# Fitting a minibinder to a Cro/CI family regulator

The surface this binder covers is mostly helical, with a hydrophobic patch flanked by arginines and short stretches of strand. It belongs to a Cro/CI family transcriptional regulator from Bacillota.

Target: MRKKKKSSFESSIHVYRAMARMTQQDLANRVGVSRQTIIQLERNKYNPSLLLAHDIANVFGVTIDDVFTFKETLNDDVEQEA

Starting 74-residue binder: PSLDEDLEKLAKILLPLKIKKLKGQKAFDKAKEFKRKIVKDHNLSEEEADKVFDEGLIEKFEKVLKEYEKEQNQ

Here is the predicted structure of the unmutated complex.
């Protein structure tokens, strides 16, 4: 059994996109990924590469930390103790 | 409130962020909380939320921004 903290994030991409009046497809085109990848990022279901996170932040003229809110949680390993 | 009304409220939350060029976690907390509230209150599926917070929110923000810009031109 392994108990460890896992890093996670919540994205603000939808906020920055709306303020830029940029669709999910527009952002996807700008950073060279599929629209589905952007959708999954907005759902917090996809861990982007460092370069992708950097490219997204650059589209909006901000930093990675401005777009992605990182946090640490305990999860998954608790249920393995059964 | 209707989904349309809630989206307009979210767009109004975004307006000062755009105008003042605010960034970062704390500045965006209210917008993120309201997005979660919209999903919960209206029981949006993931597919519905994708469309609502893409084209839907952009449309409402465009309207809100244009209204603000008209006030600044008077």
């Amino acid at each position: 059994m392994r108990k460890k903290k896992k890093s996670s994030f919540e994205s603000s991409i939808h906020v920055y996109r709306a303020m830029a009046r940029m669709t999910q497809q527009d952002l996807a085109n700008r950073v060279g990924v599929s629209r589905q990848t952007i959708i999954q990022l907005e759902r917090n279901k996809y861990n982007p590469s460092l370069l992708l996170a950097h490219d997204i932040a650059n589209v909006f003229g901000v930093t990675i930390d401005d777009v992605f809110t990182f946090k640490e949680t305990l999860n998954d390993d608790v249920e393995q103790e059964a | 409130p209707s989904l349309d009304e809630d989206l307009e409220k979210l767009a109004k939350i975004l307006l000062p962020l755009k105008i003042k060029k605010l960034k970062g976690q704390k500045a965006f907390d209210k917008a993120k909380e309201f997005k979660r509230k919209i999903v919960k209150d209206h029981n949006l599926s993931e597919e519905e939320a994708d469309k609502v917070f893409d084209e839907g929110l952009i449309e409402k923000f465009e309207k809100v921004l244009k209204e603000y810009e008209k006030e600044q031109n008077q």

All structures and binding outcomes here are computed, not measured. Each candidate alters the working design, the best binder so far. Residues are the binder's unless marked as the target's.

## The loop and the central patch

Problem: With p.Lys23Met/p.Ala31Ser/p.Glu55Asp, does the binder hold on any differently?

Solution: Yes, predicted binding is far weaker. Methionine cannot keep Lys23's salt bridge to target Asp66, but the candidate cannot be placed reliably, so the cause is uncertain.

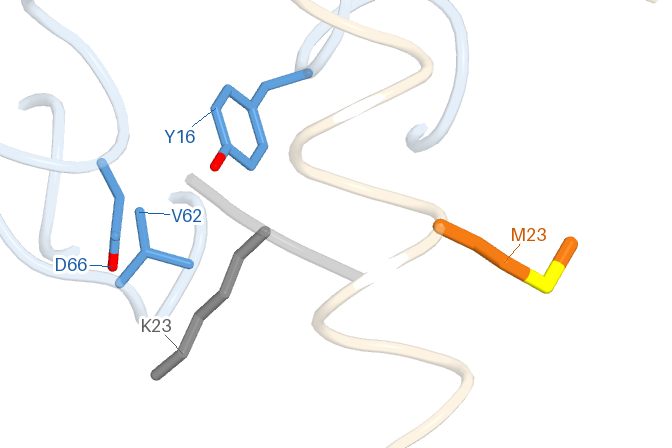
Here p.Lys23Met is overlaid on the earlier pose near target Tyr16, Val62 and Asp66, with the old side chain gray, the new orange and the target's blue. In every panel, a dashed line is a polar contact in that particular model; only those that persist from model to model count as bonds in the text.

Problem: If we introduce p.Arg36Asn/p.Ile58Gly/p.Leu65Asp, does binding go down?

Solution: Yes, it is predicted to drop. Asn36 loses the salt bridge to target Glu10, and Gly58 gives up most of the packing against target Arg21, Met22 and Thr23. Either loss could matter.

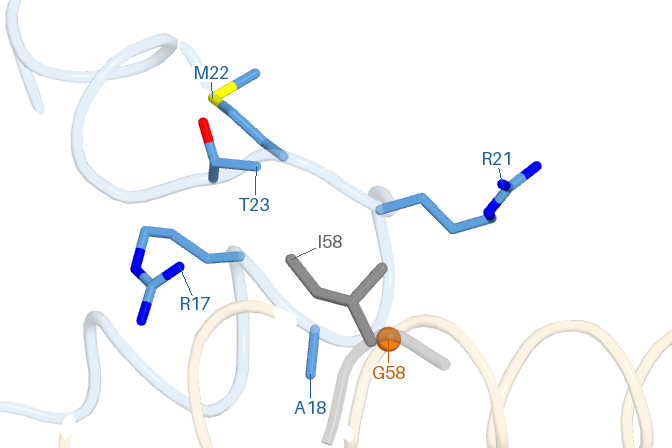
The p.Ile58Gly change faces target Arg21, Met22 and Thr23.

Problem: What is the effect of p.Phe28Thr?

Solution: Positive, by prediction, and this becomes the working design. Threonine gives up target Met19 but still touches target Ser12, Val15 and Tyr16, and takes over Lys32's hydrogen bond to that serine. A small hydroxyl-bearing residue seems to suit this partly polar spot.

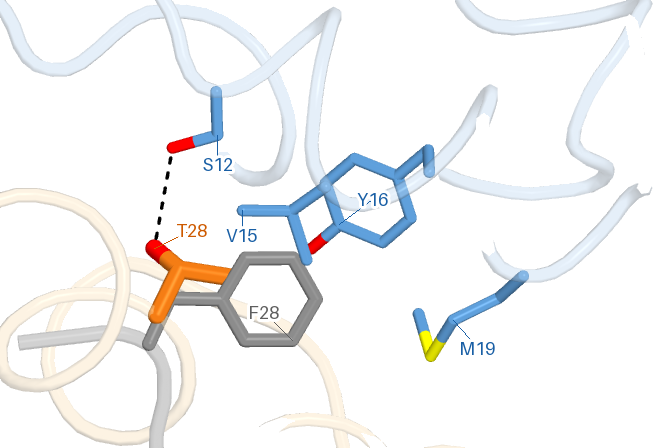
Target Ser12, Val15, Tyr16 and Met19 surround p.Phe28Thr.

Problem: Would p.Thr28Ile/p.Glu46Tyr be a step backward?

Solution: Yes, modelled binding worsens sharply. Ile28 loses the hydrogen bond to target Ser12, and Tyr46 loses salt bridges to target Arg43 and Lys45. Packing alone apparently cannot replace these polar links.

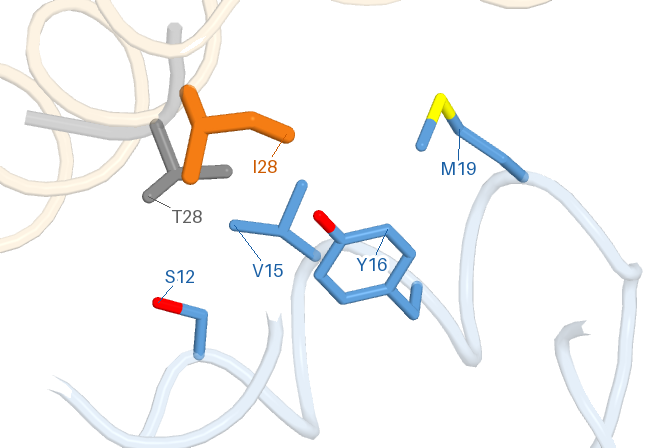
The p.Thr28Ile change appears with target Ser12, Val15, Tyr16 and Met19.

Problem: Does swapping in p.Lys18Tyr/p.Glu62Lys alter the binder's hold?

Solution: Yes, it is predicted to hold better, and both changes stay. Tyr18 rests on target Met19 without lysine's hydrogen bond to that backbone. Position 62 still touches target Arg21, now joined by Phe61. Better packing may explain the gain, though neither change is tested alone.

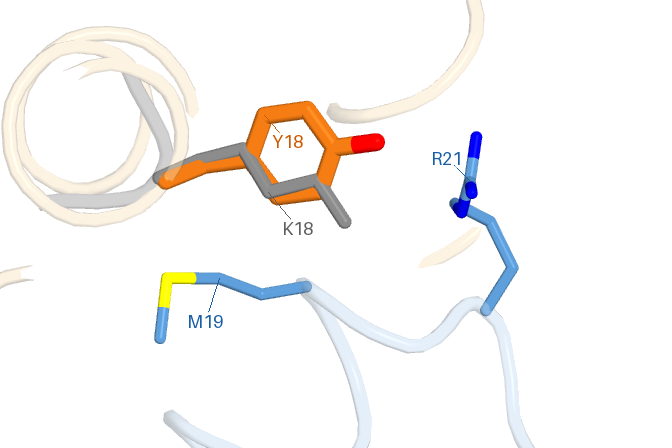
Target Met19 and Arg21 lie beside p.Lys18Tyr.

## Helix 2 and the target's strands

Problem: Does binding fall with p.Ala31Pro/p.Lys32Met?

Solution: Yes, steeply, in the prediction. Met32 loses the salt bridge to target Glu10 and the hydrogen bond to target Thr69. Pro31 presses on target Val15 and, lacking a backbone NH, may distort helix 2.

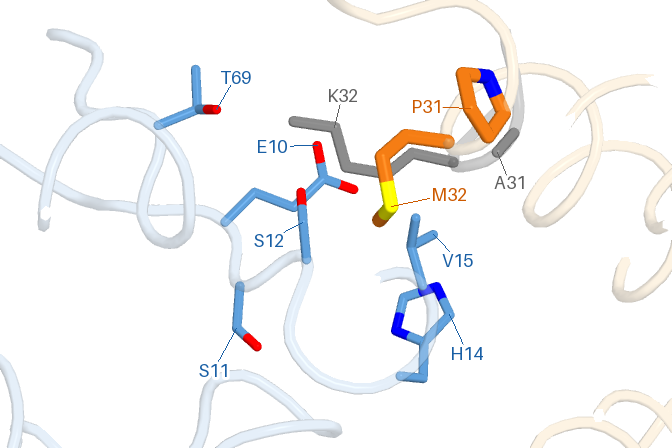
The p.Ala31Pro/p.Lys32Met pair faces target Glu10, Ser12, His14 and Val15.

Problem: What does p.Lys32Arg/p.Lys62Gln do for binding?

Solution: Little: the prediction is neutral, so the working design stands. Arg32 preserves lysine's links to target Glu10 and Thr69, and Gln62 still meets target Arg21.

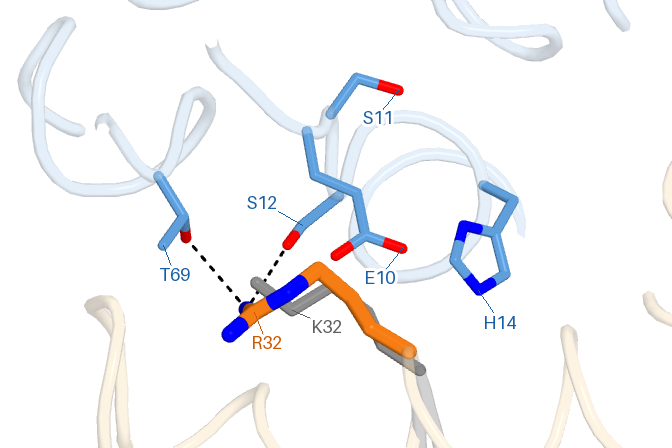
Target Glu10, Ser12 and Thr69 frame p.Lys32Arg.

Problem: Would p.Leu14Ile/p.Gln25Asn/p.Lys32Met set the binder back?

Solution: No, predicted binding stands still, and nothing is kept. Ile14 covers target Val15 and Met19 as leucine does. Asn25 gains a hydrogen bond to target Thr69 while Met32 loses its polar links, perhaps an even trade.

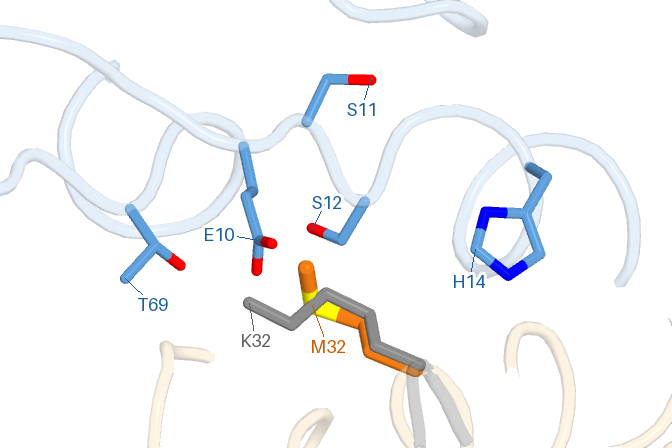
The p.Lys32Met change sits by target Glu10, Ser11 and Ser12.

Problem: With p.Lys23Gly/p.Lys32Arg/p.Leu65Glu, is the grip any different?

Solution: Yes, the modelled grip weakens. Gly23 sheds most of lysine's contact with target Tyr16, Val62 and Asp66. That may outweigh Glu65's new salt bridge to target Arg21, since Arg32 largely preserves lysine's role.

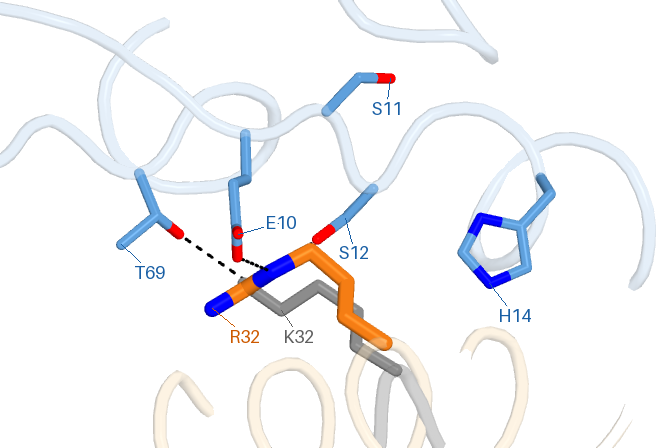
The p.Lys32Arg change appears with target Glu10, Ser12 and Thr69.

Problem: If we introduce p.Gln25Asn alone, does binding drop?

Solution: Yes, the predicted drop is large. Gln25 lies against target Thr69, whereas the shorter asparagine yields no trustworthy pose, leaving no contacts to explain the result.

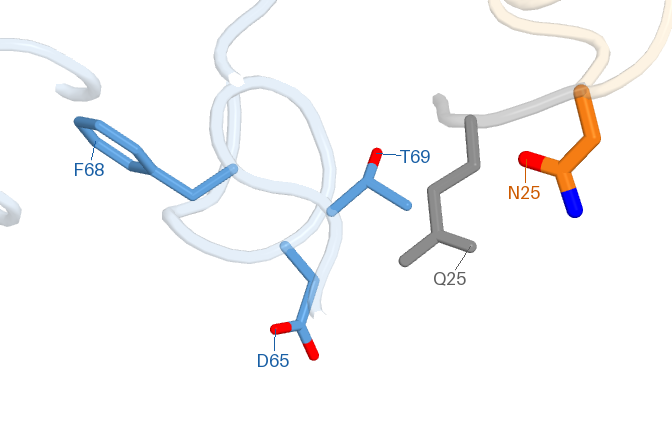
Here p.Gln25Asn is overlaid on the earlier pose near target Asp65, Phe68 and Thr69.

## Around the rim and along the helices

Problem: What is the net effect of p.Glu33Arg/p.Lys35Leu/p.Lys51Glu?

Solution: Neutral, as computed, so none is adopted. Positions 33 and 51 make no lasting target contact before or after, and Leu35 leans on target His14 as lysine does.

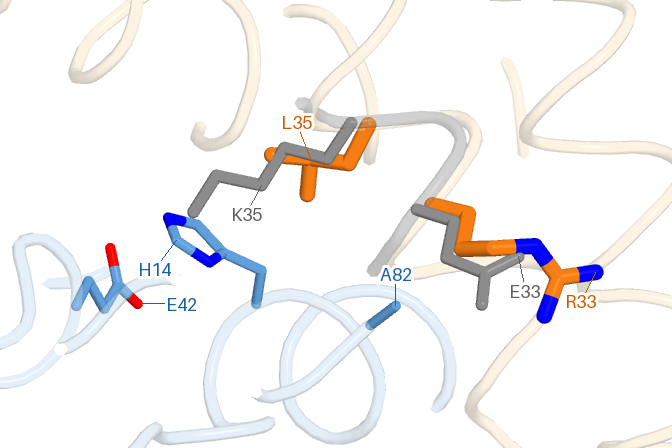
Target His14, Glu42 and Ala82 accompany p.Glu33Arg/p.Lys35Leu.

Problem: Is p.Ala31His/p.Ile58Phe a step backward?

Solution: Yes, predicted binding is much worse. Ala31 grazes target His14 and Val15, and Ile58 fits against target Arg21, Met22 and Thr23. Rings may crowd these sites, but there is no dependable pose to confirm it.

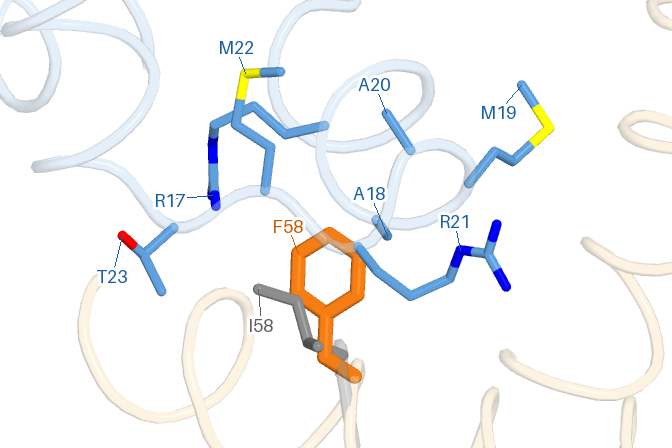
Here p.Ile58Phe is overlaid on the earlier pose near target Arg21, Met22 and Thr23.

Problem: Does the binder hold on differently with p.Ile19Val/p.Glu33Lys?

Solution: Not really; predicted binding is about the same, and both are left behind. Neither position engages the target consistently, before or after.

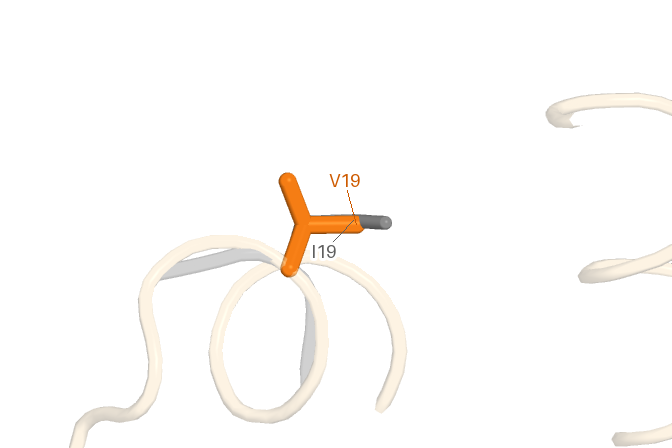
The p.Ile19Val change has no target residue near enough to draw.

Problem: Does p.Pro1Ser/p.Leu14Ile/p.Lys32Met lower binding?

Solution: No, it is predicted to rise, and all three join the working design. Ser1 has no stable target contact, Ile14 stays on target Val15 and Met19, and Met32 lies against target Glu10 and Ser12 without lysine's polar links. Phe61 also reaches target Ala18. The neutral p.Leu14Ile/p.Gln25Asn/p.Lys32Met candidate looks similar, so contacts do not fully explain the gain.

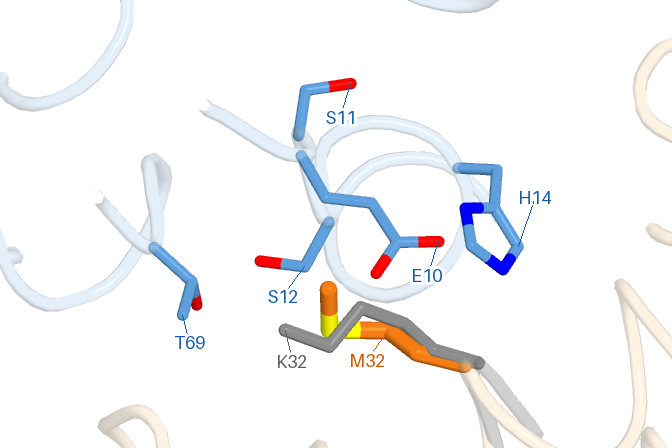
Target Glu10, Ser12 and Thr69 surround p.Lys32Met.

Problem: What is the effect of p.Lys51Glu?

Solution: Neutral, by prediction, and it is not kept. Unlike lysine, Glu51 forms a salt bridge with target Arg35. That arginine already pairs with Asp54, so another partner may add little.

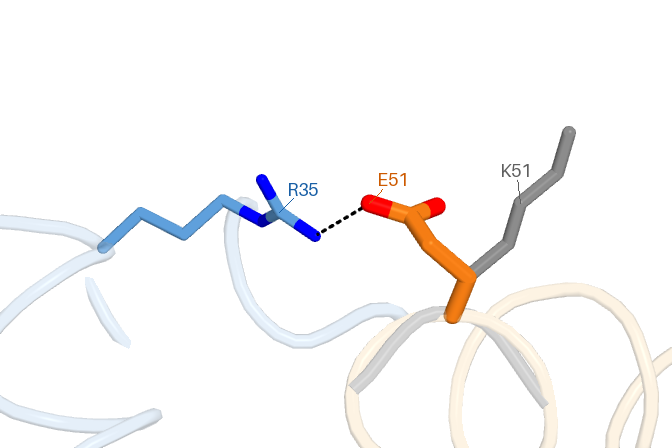
The p.Lys51Glu change appears beside target Arg35.

Problem: Would p.Gln25Asn/p.Lys51Glu lose ground?

Solution: No, modelled binding stays level, and the working design is unchanged. Asn25 keeps glutamine's contact with target Thr69, and Glu51 again pairs with target Arg35. Asparagine's effect seems to depend on the rest of the sequence.

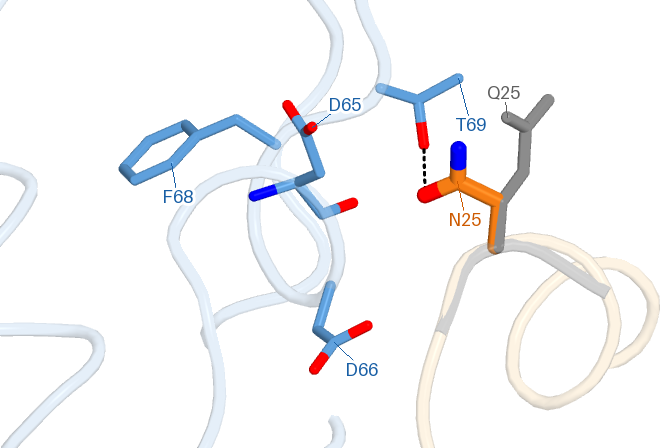
Target Asp65, Asp66, Phe68 and Thr69 frame p.Gln25Asn.

## The whole interface

The best design carries p.Pro1Ser/p.Leu14Ile/p.Lys18Tyr/p.Phe28Thr/p.Lys32Met/p.Glu62Lys. Its interface is modelled with confidence, and its predicted binding is far better than the start's.

Final binder: SSLDEDLEKLAKIILPLYIKKLKGQKATDKAMEFKRKIVKDHNLSEEEADKVFDEGLIEKFKKVLKEYEKEQNQ

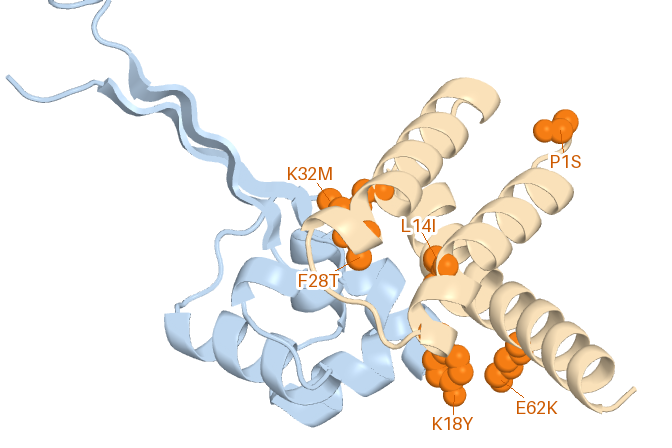
The final complex shows the target in pale blue, the binder in pale orange and the changed side chains as orange spheres.

The predictions favor hydrophobic cover for target Val15, Ala18 and Met19, supplied by Ile14, Leu17, Tyr18, Leu57 and Phe61, with Ile58 alongside. At position 28 they favor small, polar threonine, the only improvement traced to a single change. Position 32 can do without a charge, as methionine shows.

Around that core, the favored design offers acids to the target's bases: Glu46 and Asp50 meet target Arg43, and Asp54 meets target Arg17 and Arg35. It also keeps Arg36 opposite target Glu10, the long Lys23 against target Val62 and Asp66, and Gln25 on target Thr69. An extra salt bridge from position 51 brings no predicted benefit.

The predictions argue against glycine at 23 or 58, proline at 31, bulky rings at 31 or 58, and removing the charge at 36 or 46. Each warning comes from a candidate with several changes, so the blame for any one is tentative.